Client: The target is the ethyl tert-butyl ether degradation protein EthD, from Actinomycetes.

Target sequence: MYRLTVLYPPPADPDHFREYYVNTHLPLAAKLPGLRAMRYSLDVRAAGGGDSPYFAIFEGDFDSQDAMIAALSSDEGKAVNADVANYATGGAQVIHYAPVAGT

Starting minibinder: MTVKAREDATIDDLKRIVEDLLDDGETDFTLRIGRDQLSAKELNELQDYLYENYGVYLLPNYRGGDAYLEALIDEELYRKKR

Predicted structure:
């Protein structure tokens, strides 16, 4: 299993981000071929009560890194990437990894 | 490694940069370009070319005024093309 995680720093217009992301972007992301599961939060908090460096987080699970690459290079993946600029004015930081079970 | 492209680099310039890196055996690299340097159409053209010819996908990360395009190798396609 291979995980794609996107961290979104605070955007200029948080209300637009929340509305656009849920109503437009996530439906596009859900079409990614080989995406086994996805999760997100629009309520990301820093421990200790200070401002969070991230406004939102996305996680998507694939069977392998090659499956992730195939999904991202597909027509669906191109549409997802092209759409990021419509809401992510604070940027989008992408990390990817193979999770290891805690036990 | 990170390779910063000139602000006026075309998609043909970027193709050449990647091809030179691959010819040198380098598969662990990132291209740094301006965040708006390529239109969505231009980025798709670059991606299609690199993926079809080399099995290379450029994963975009947007930070500040820049896009960081991390090279990822589709091992099955890369072996077939090389």
């Amino acid at each position: 299993m291979y995980r794609l995680t996107v961290l979104y720093p605070p955007p200029a217009d948080p209300d637009h981000f929340r509305e656009y992301y849920v109503n437009t972007h996530l439906p596009l992301a859900a079409k990614l071929p080989g995406l086994r599961a996805m999760r997100y939060s629009l309520d990301v908090r820093a421990a200790g009560g200070g401002d969070s460096p991230y406004f939102a987080i996305f996680e998507g699970d694939f069977d392998s890194q090659d499956a992730m690459i195939a999904a991202l290079s597909s027509d669906e993946g191109k549409a997802v990437n092209a759409d990021v600029a419509n809401y992510a004015t604070g940027g989008a930081q992408v990390i990817h990894y193979a999770p290891v079970a805690g036990t | 490694m990170t390779v910063k492209a000139r602000e006026d680099a075309t998609i043909d310039d970027l193709k050449r940069i990647v091809e030179d890196l691959l010819d040198d055996g380098e598969t662990d690299f990132t291209l740094r370009i301006g965040r708006d340097q390529l239109s969505a159409k231009e980025l798709n053209e670059l991606q299609d070319y690199l993926y079809e010819n080399y099995g290379v996908y450029l994963l975009p990360n947007y930070r500040g005024g820049d896009a960081y395009l991390e090279a990822l190798i589709d091992e099955e396609l890369y072996r077939k093309k090389r």

Consultant: Every structure and outcome discussed here is a model's prediction, and none is an experimental measurement.

Client: What happens to predicted affinity when P60→T is introduced into the binder?

Consultant: Predicted affinity falls, so the starting design remains the parent sequence. P60, in the binder's third strand, rests against target N81. Threonine only grazes N81 and V94, and binder Y62 loses its hydrogen bond to N81. The proline ring may help position this stretch.

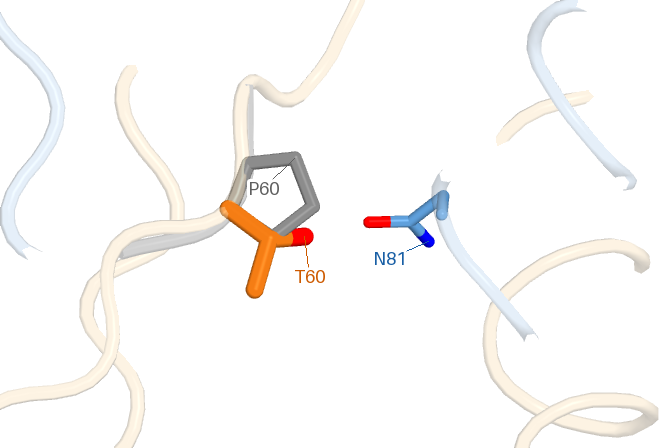
P60→T beside target N81, with the old side chain in gray, the new one in orange and the target in blue. Here and below, any dashes link polar atoms that lie close in one sampled model; a bond that most other predictions lack is treated as absent in the text.

Client: Does D48→E + R63→Y leave modelled affinity intact?

Consultant: No, modelled affinity drops. E48, in the binder's second helix, keeps the salt bridge to target K78, and Y63, in the third strand, still meets target Q93. However, binder R35 loses its hydrogen bond to the backbone of target A88, while P60 and Y62 lose their hold on target N81. Neither mutation can be blamed individually.

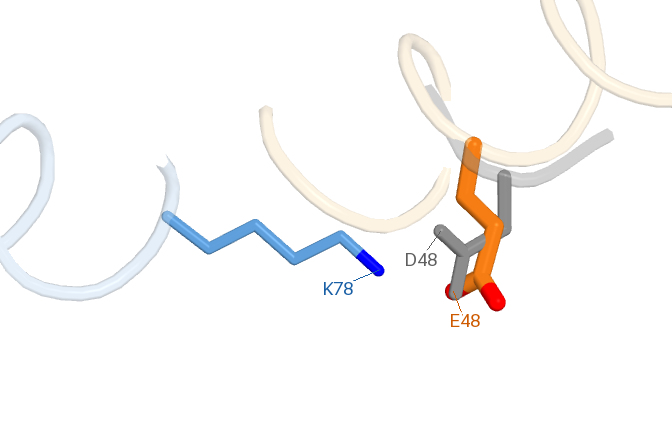
D48→E with target K78.

Client: Does K15→I make the computed association less stable?

Consultant: Yes, the computed association becomes less stable. Neither side chain at this first-helix position makes lasting contact with the target. The same contacts of binder R35, P60 and Y62 disappear, but nothing local explains why.

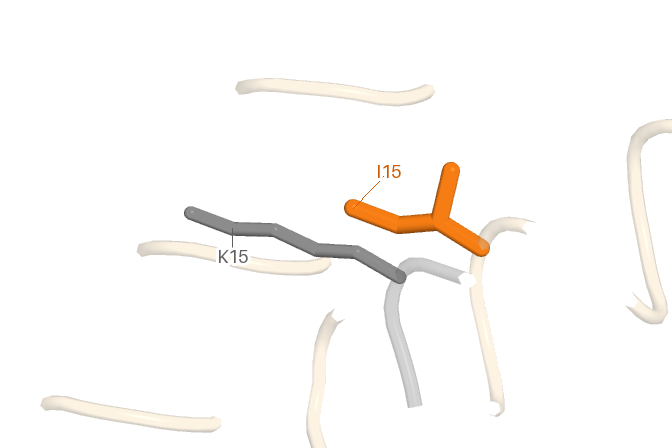
K15→I, with no target residue near enough to draw.

Client: Is the L72→R mutant predicted to bind more strongly than the parent sequence?

Consultant: No, it is predicted to be far weaker. Binder L72, in the fourth strand, lies against target I69, and the mutant cannot be placed reliably on the target. A long, charged side chain probably suits this nonpolar patch poorly.

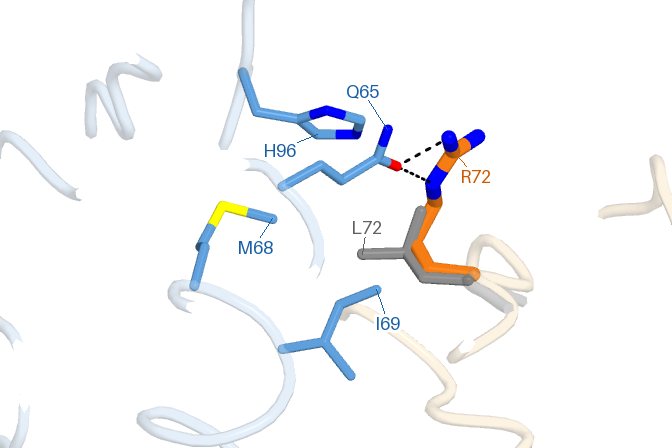
L72→R with target Q65, M68, I69 and H96.

Client: What does L59→V do to expected affinity?

Consultant: Expected affinity falls sharply. L59, in the binder's third strand, makes a hydrophobic contact with target V94, whereas valine leaves the binding arrangement uncertain. Valine is also nonpolar and favors strands, so its shorter reach may be the problem.

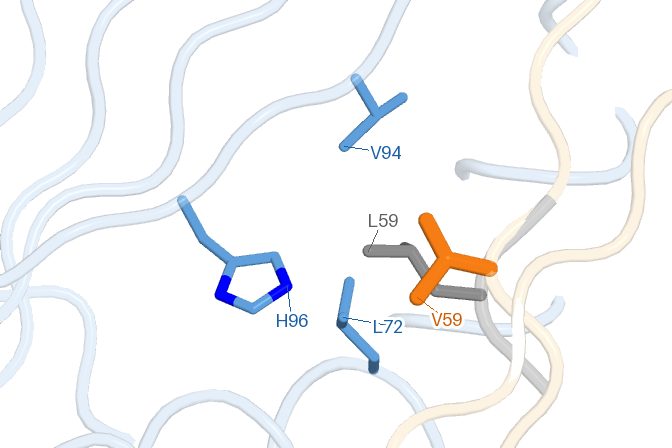
L59→V with target L72, V94 and H96.

Client: Does predicted affinity survive N61→L?

Consultant: No, predicted affinity drops steeply. Binder N61, also in the third strand, only brushes the target strand at A92, Q93 and V94, yet leucine gives no dependable model of the complex. A bulky nonpolar group may fit badly beside the polar backbone there.

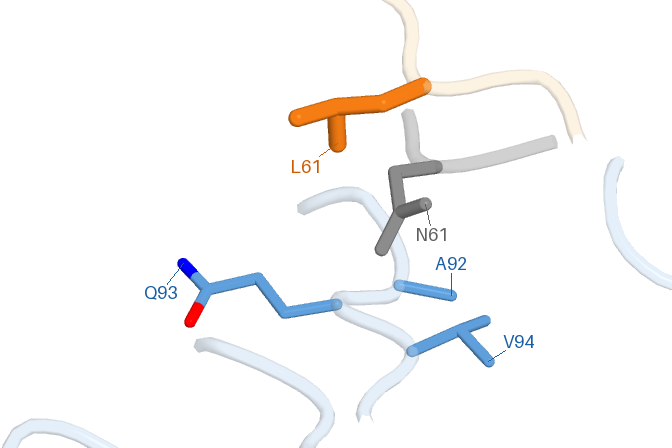
N61→L with target A92, Q93 and V94.

Client: Does Y62→F destabilize the modelled complex?

Consultant: Yes, the modelled complex becomes less stable. Phenylalanine keeps the backbone hydrogen bond joining the binder's third strand to target A92. It lacks the hydroxyl that bonds to target N81, and contact with target V84 also goes, suggesting that the hydroxyl helps seat the ring.

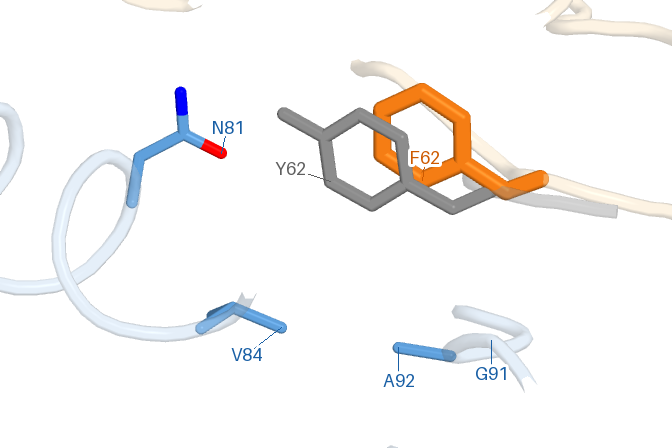
Y62→F with target N81, V84, G91 and A92.

Client: Is the P60→Y mutant expected to be a stronger binder than the parent sequence?

Consultant: No, it is expected to be weaker. Like threonine, tyrosine merely skims target N81 and V94, where proline sits against N81. The hydrogen bonds from binder R35 to target A88 and from binder Y62 to target N81 also vanish. Extra bulk apparently cannot replace proline's shape.

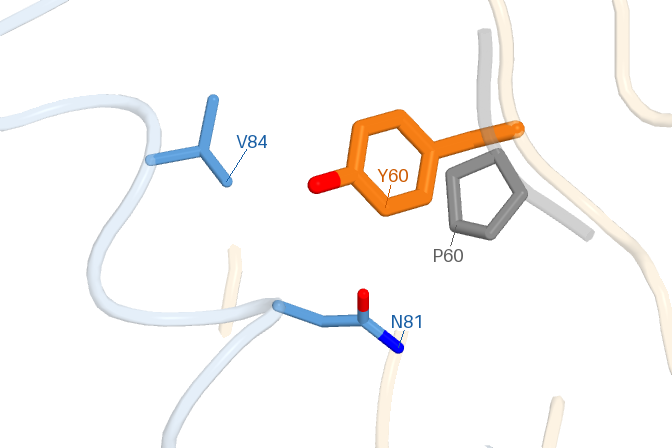
P60→Y with target N81 and V84.

Client: What happens to computed affinity with P60→M + N61→Y?

Consultant: Computed affinity falls a long way. In the parent sequence, P60 touches target N81 and N61 lies beside the target strand. The mutant has no trustworthy placement, so its contacts are unknown. Crowding is plausible, but either mutation could be responsible.

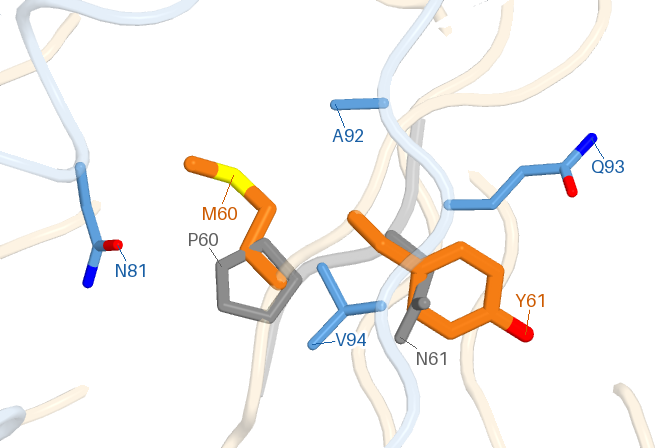
P60→M + N61→Y with target N81, A92, Q93 and V94.

Client: Does D74→H leave predicted affinity intact?

Consultant: Predicted affinity actually increases, and this mutant becomes the parent sequence. D74, in a binder loop, puts a negative charge near target D66. Histidine probably relieves that repulsion, and it settles against target D66 and I69. The backbones of binder E75 and E76 also form hydrogen bonds to D66. The R35, P60 and Y62 contacts lost in earlier mutants go here too, so losing them need not lower predicted affinity.

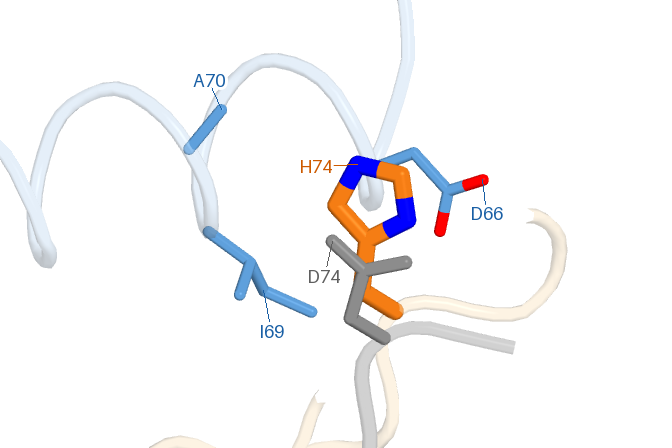
D74→H with target D66, I69 and A70.

Client: Does N61→S make the modelled association less stable?

Consultant: No, the modelled association becomes much more stable, and S61 joins H74 in the parent sequence. Where asparagine hardly engages, serine hydrogen-bonds to the backbone of target A92 and V94 and nestles against V94. Binder R35 regains its bond to target A88, and binder Y57 gains contact with target I69 and a hydrogen bond to the backbone of target L72. A small hydroxyl side chain seems to fit where asparagine and leucine are less easily accommodated.

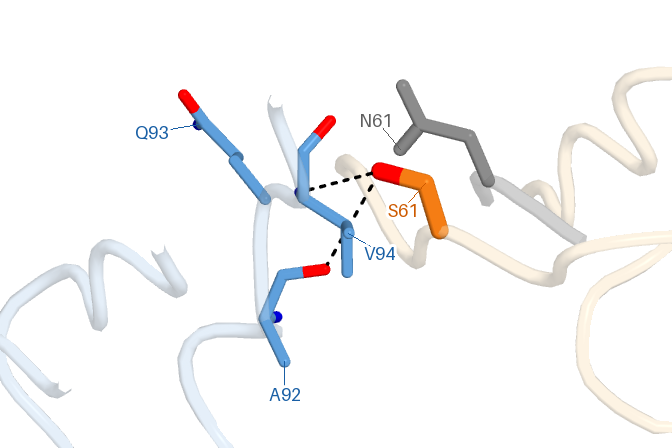
N61→S with target A92, Q93 and V94.

Client: Is the A40→P mutant a stronger binder in the predictions?

Consultant: No, it is predicted to be about equivalent, so A40 stays. Alanine and proline at this second-helix position both make only glancing contact with target A82.

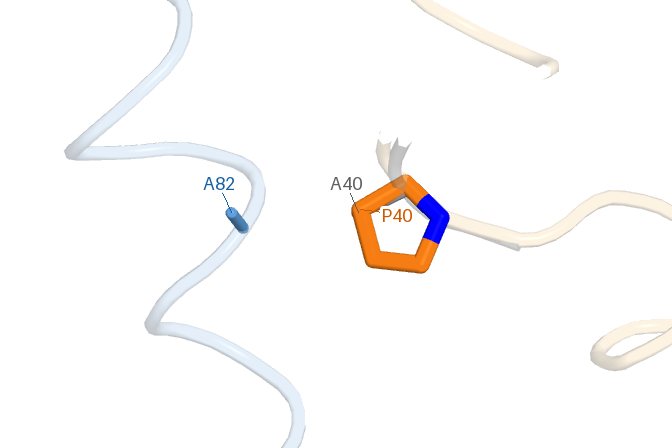
A40→P with target A82.

Client: What happens to expected affinity when D36→G + I73→P is introduced?

Consultant: Expected affinity rises, and both mutations enter the parent sequence. Before and after, binder loop position 36 has no persistent target contact, and fourth-strand position 73 only grazes target D66 and I69. Elsewhere, binder L59, P60 and Y62 gain contact with target H96, N81 and V84, respectively. Binder Y51 loses contact with target I69, and Y57 loses its bond to target L72. Glycine and proline may adjust the backbone, but their contributions cannot be separated.

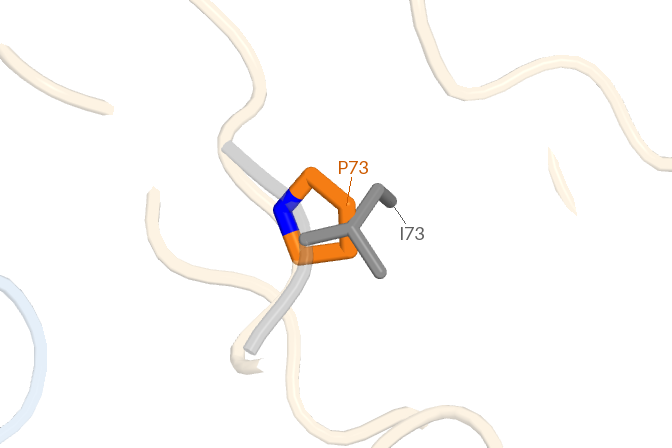
I73→P, with no target residue near enough to draw.

Client: Does Y62→Q preserve computed affinity?

Consultant: No, computed affinity drops. In the current parent sequence, Y62 again hydrogen-bonds to target N81 and lies against V84 and G91. Glutamine retains only the G91 contact and the backbone bond to target A92. Binder P60 also loses contact with N81, and S61 its bond to A92. New contacts from binder R35 to target T89 and from binder A40 to target A82 apparently do not compensate. Together with Y62→F, this suggests that both ring and hydroxyl matter.

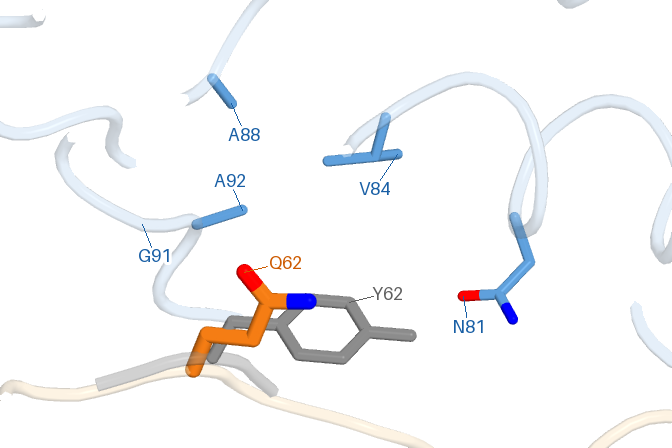
Y62→Q with target N81, V84, A88, G91 and A92.

Client: Does R63→I make the predicted complex less stable?

Consultant: No, predicted stability is about the same, and R63 is retained. Either side chain rests on target Q93, so the charge seems dispensable. Binder P60 loses contact with target N81, and binder S61 loses its bond to target A92 and its packing against V94. The contacts do not explain why this costs so little.

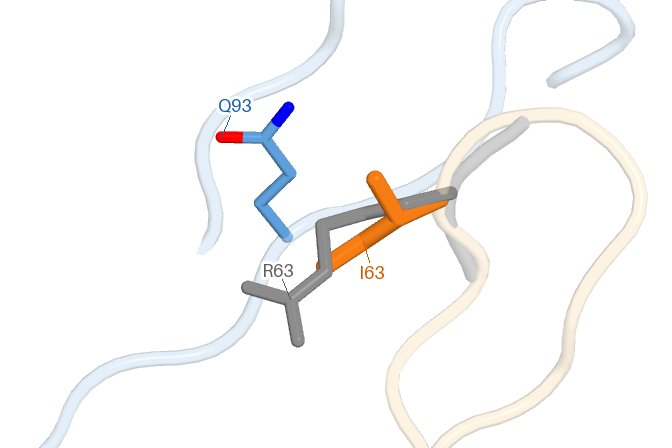
R63→I with target Q93.

Client: Is the L46→F mutant modelled as a stronger binder than the parent sequence?

Consultant: No, it is modelled as roughly equivalent, and L46 stays. Neither leucine nor phenylalanine at this second-helix position consistently reaches the target.

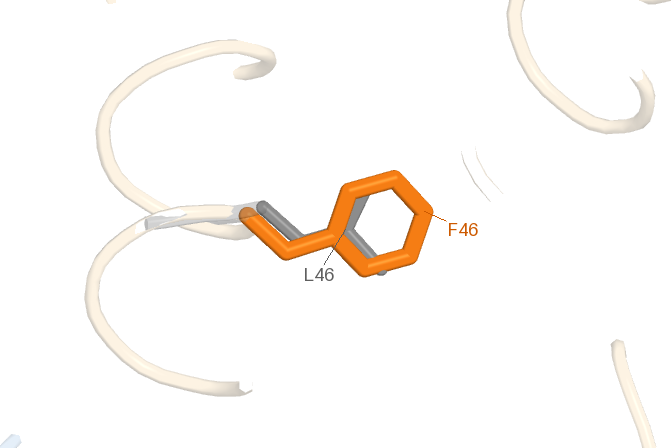
L46→F, with no target residue near enough to draw.

Client: What happens to predicted affinity with L58→M + H74→N?

Consultant: Predicted affinity falls, so the parent sequence stands. Binder position 58, in the third strand, has no lasting target contact either way. Asparagine at 74 only brushes target D66 and I69, against which histidine sits closely. Binder L59 and P60 lose contact with target H96 and N81, although binder R35 gains a bond to the backbone of target T89 and Y51 regains target I69. The looser fit at 74 is a plausible cause, but neither mutation appears alone.

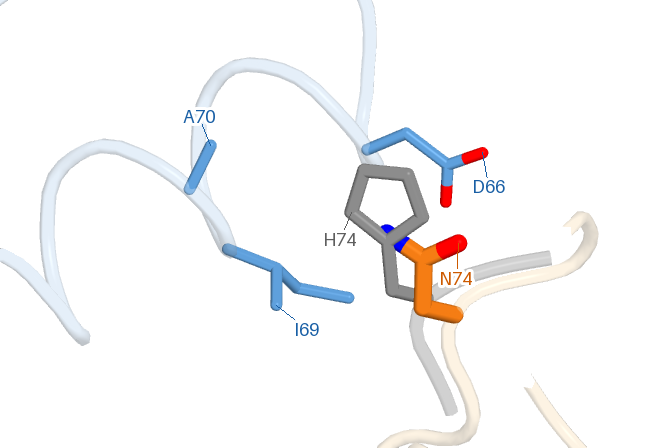
H74→N with target D66, I69 and A70.

Client: Which design comes out best overall?

Consultant: The one carrying D36→G + N61→S + I73→P + D74→H. It is predicted to bind far better than the starting design, and its interface is modelled with confidence.

Final sequence: MTVKAREDATIDDLKRIVEDLLDDGETDFTLRIGRGQLSAKELNELQDYLYENYGVYLLPSYRGGDAYLEALPHEELYRKKR

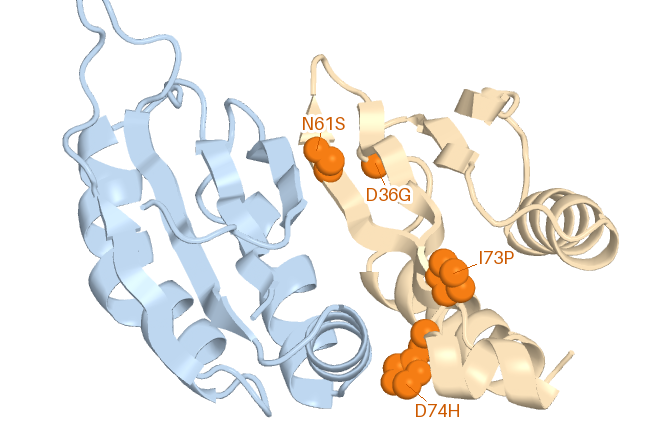
The whole final complex, with the target in pale blue, the binder in pale orange and side chains that differ from the start as orange spheres.

Client: What does this target want from a binder?

Consultant: The predictions favor a binder strand fitted closely against the target strand at A92 to H96. They prefer leucine's reach at binder position 59, proline at 60 against target N81, and a small serine at 61 bonding to the target backbone. At 62 they prefer tyrosine, which both meets target V84 and bonds to N81. Position 63 accepts arginine or isoleucine.

Against the target helix carrying D66 and I69, they favor nonpolar leucine at binder position 72 and histidine at 74. G36 and P73 help as a pair, perhaps indirectly. The modelled interface also pairs binder D48 with target K78, binder E70 with target H96, and binder Y57 with target I69, L72 and S73, though no mutant isolates their value.

The predictions argue against a negative charge at binder position 74, arginine at 72, a shorter side chain at 59, replacing P60, bulk at 61, and removing either the ring or the hydroxyl of Y62.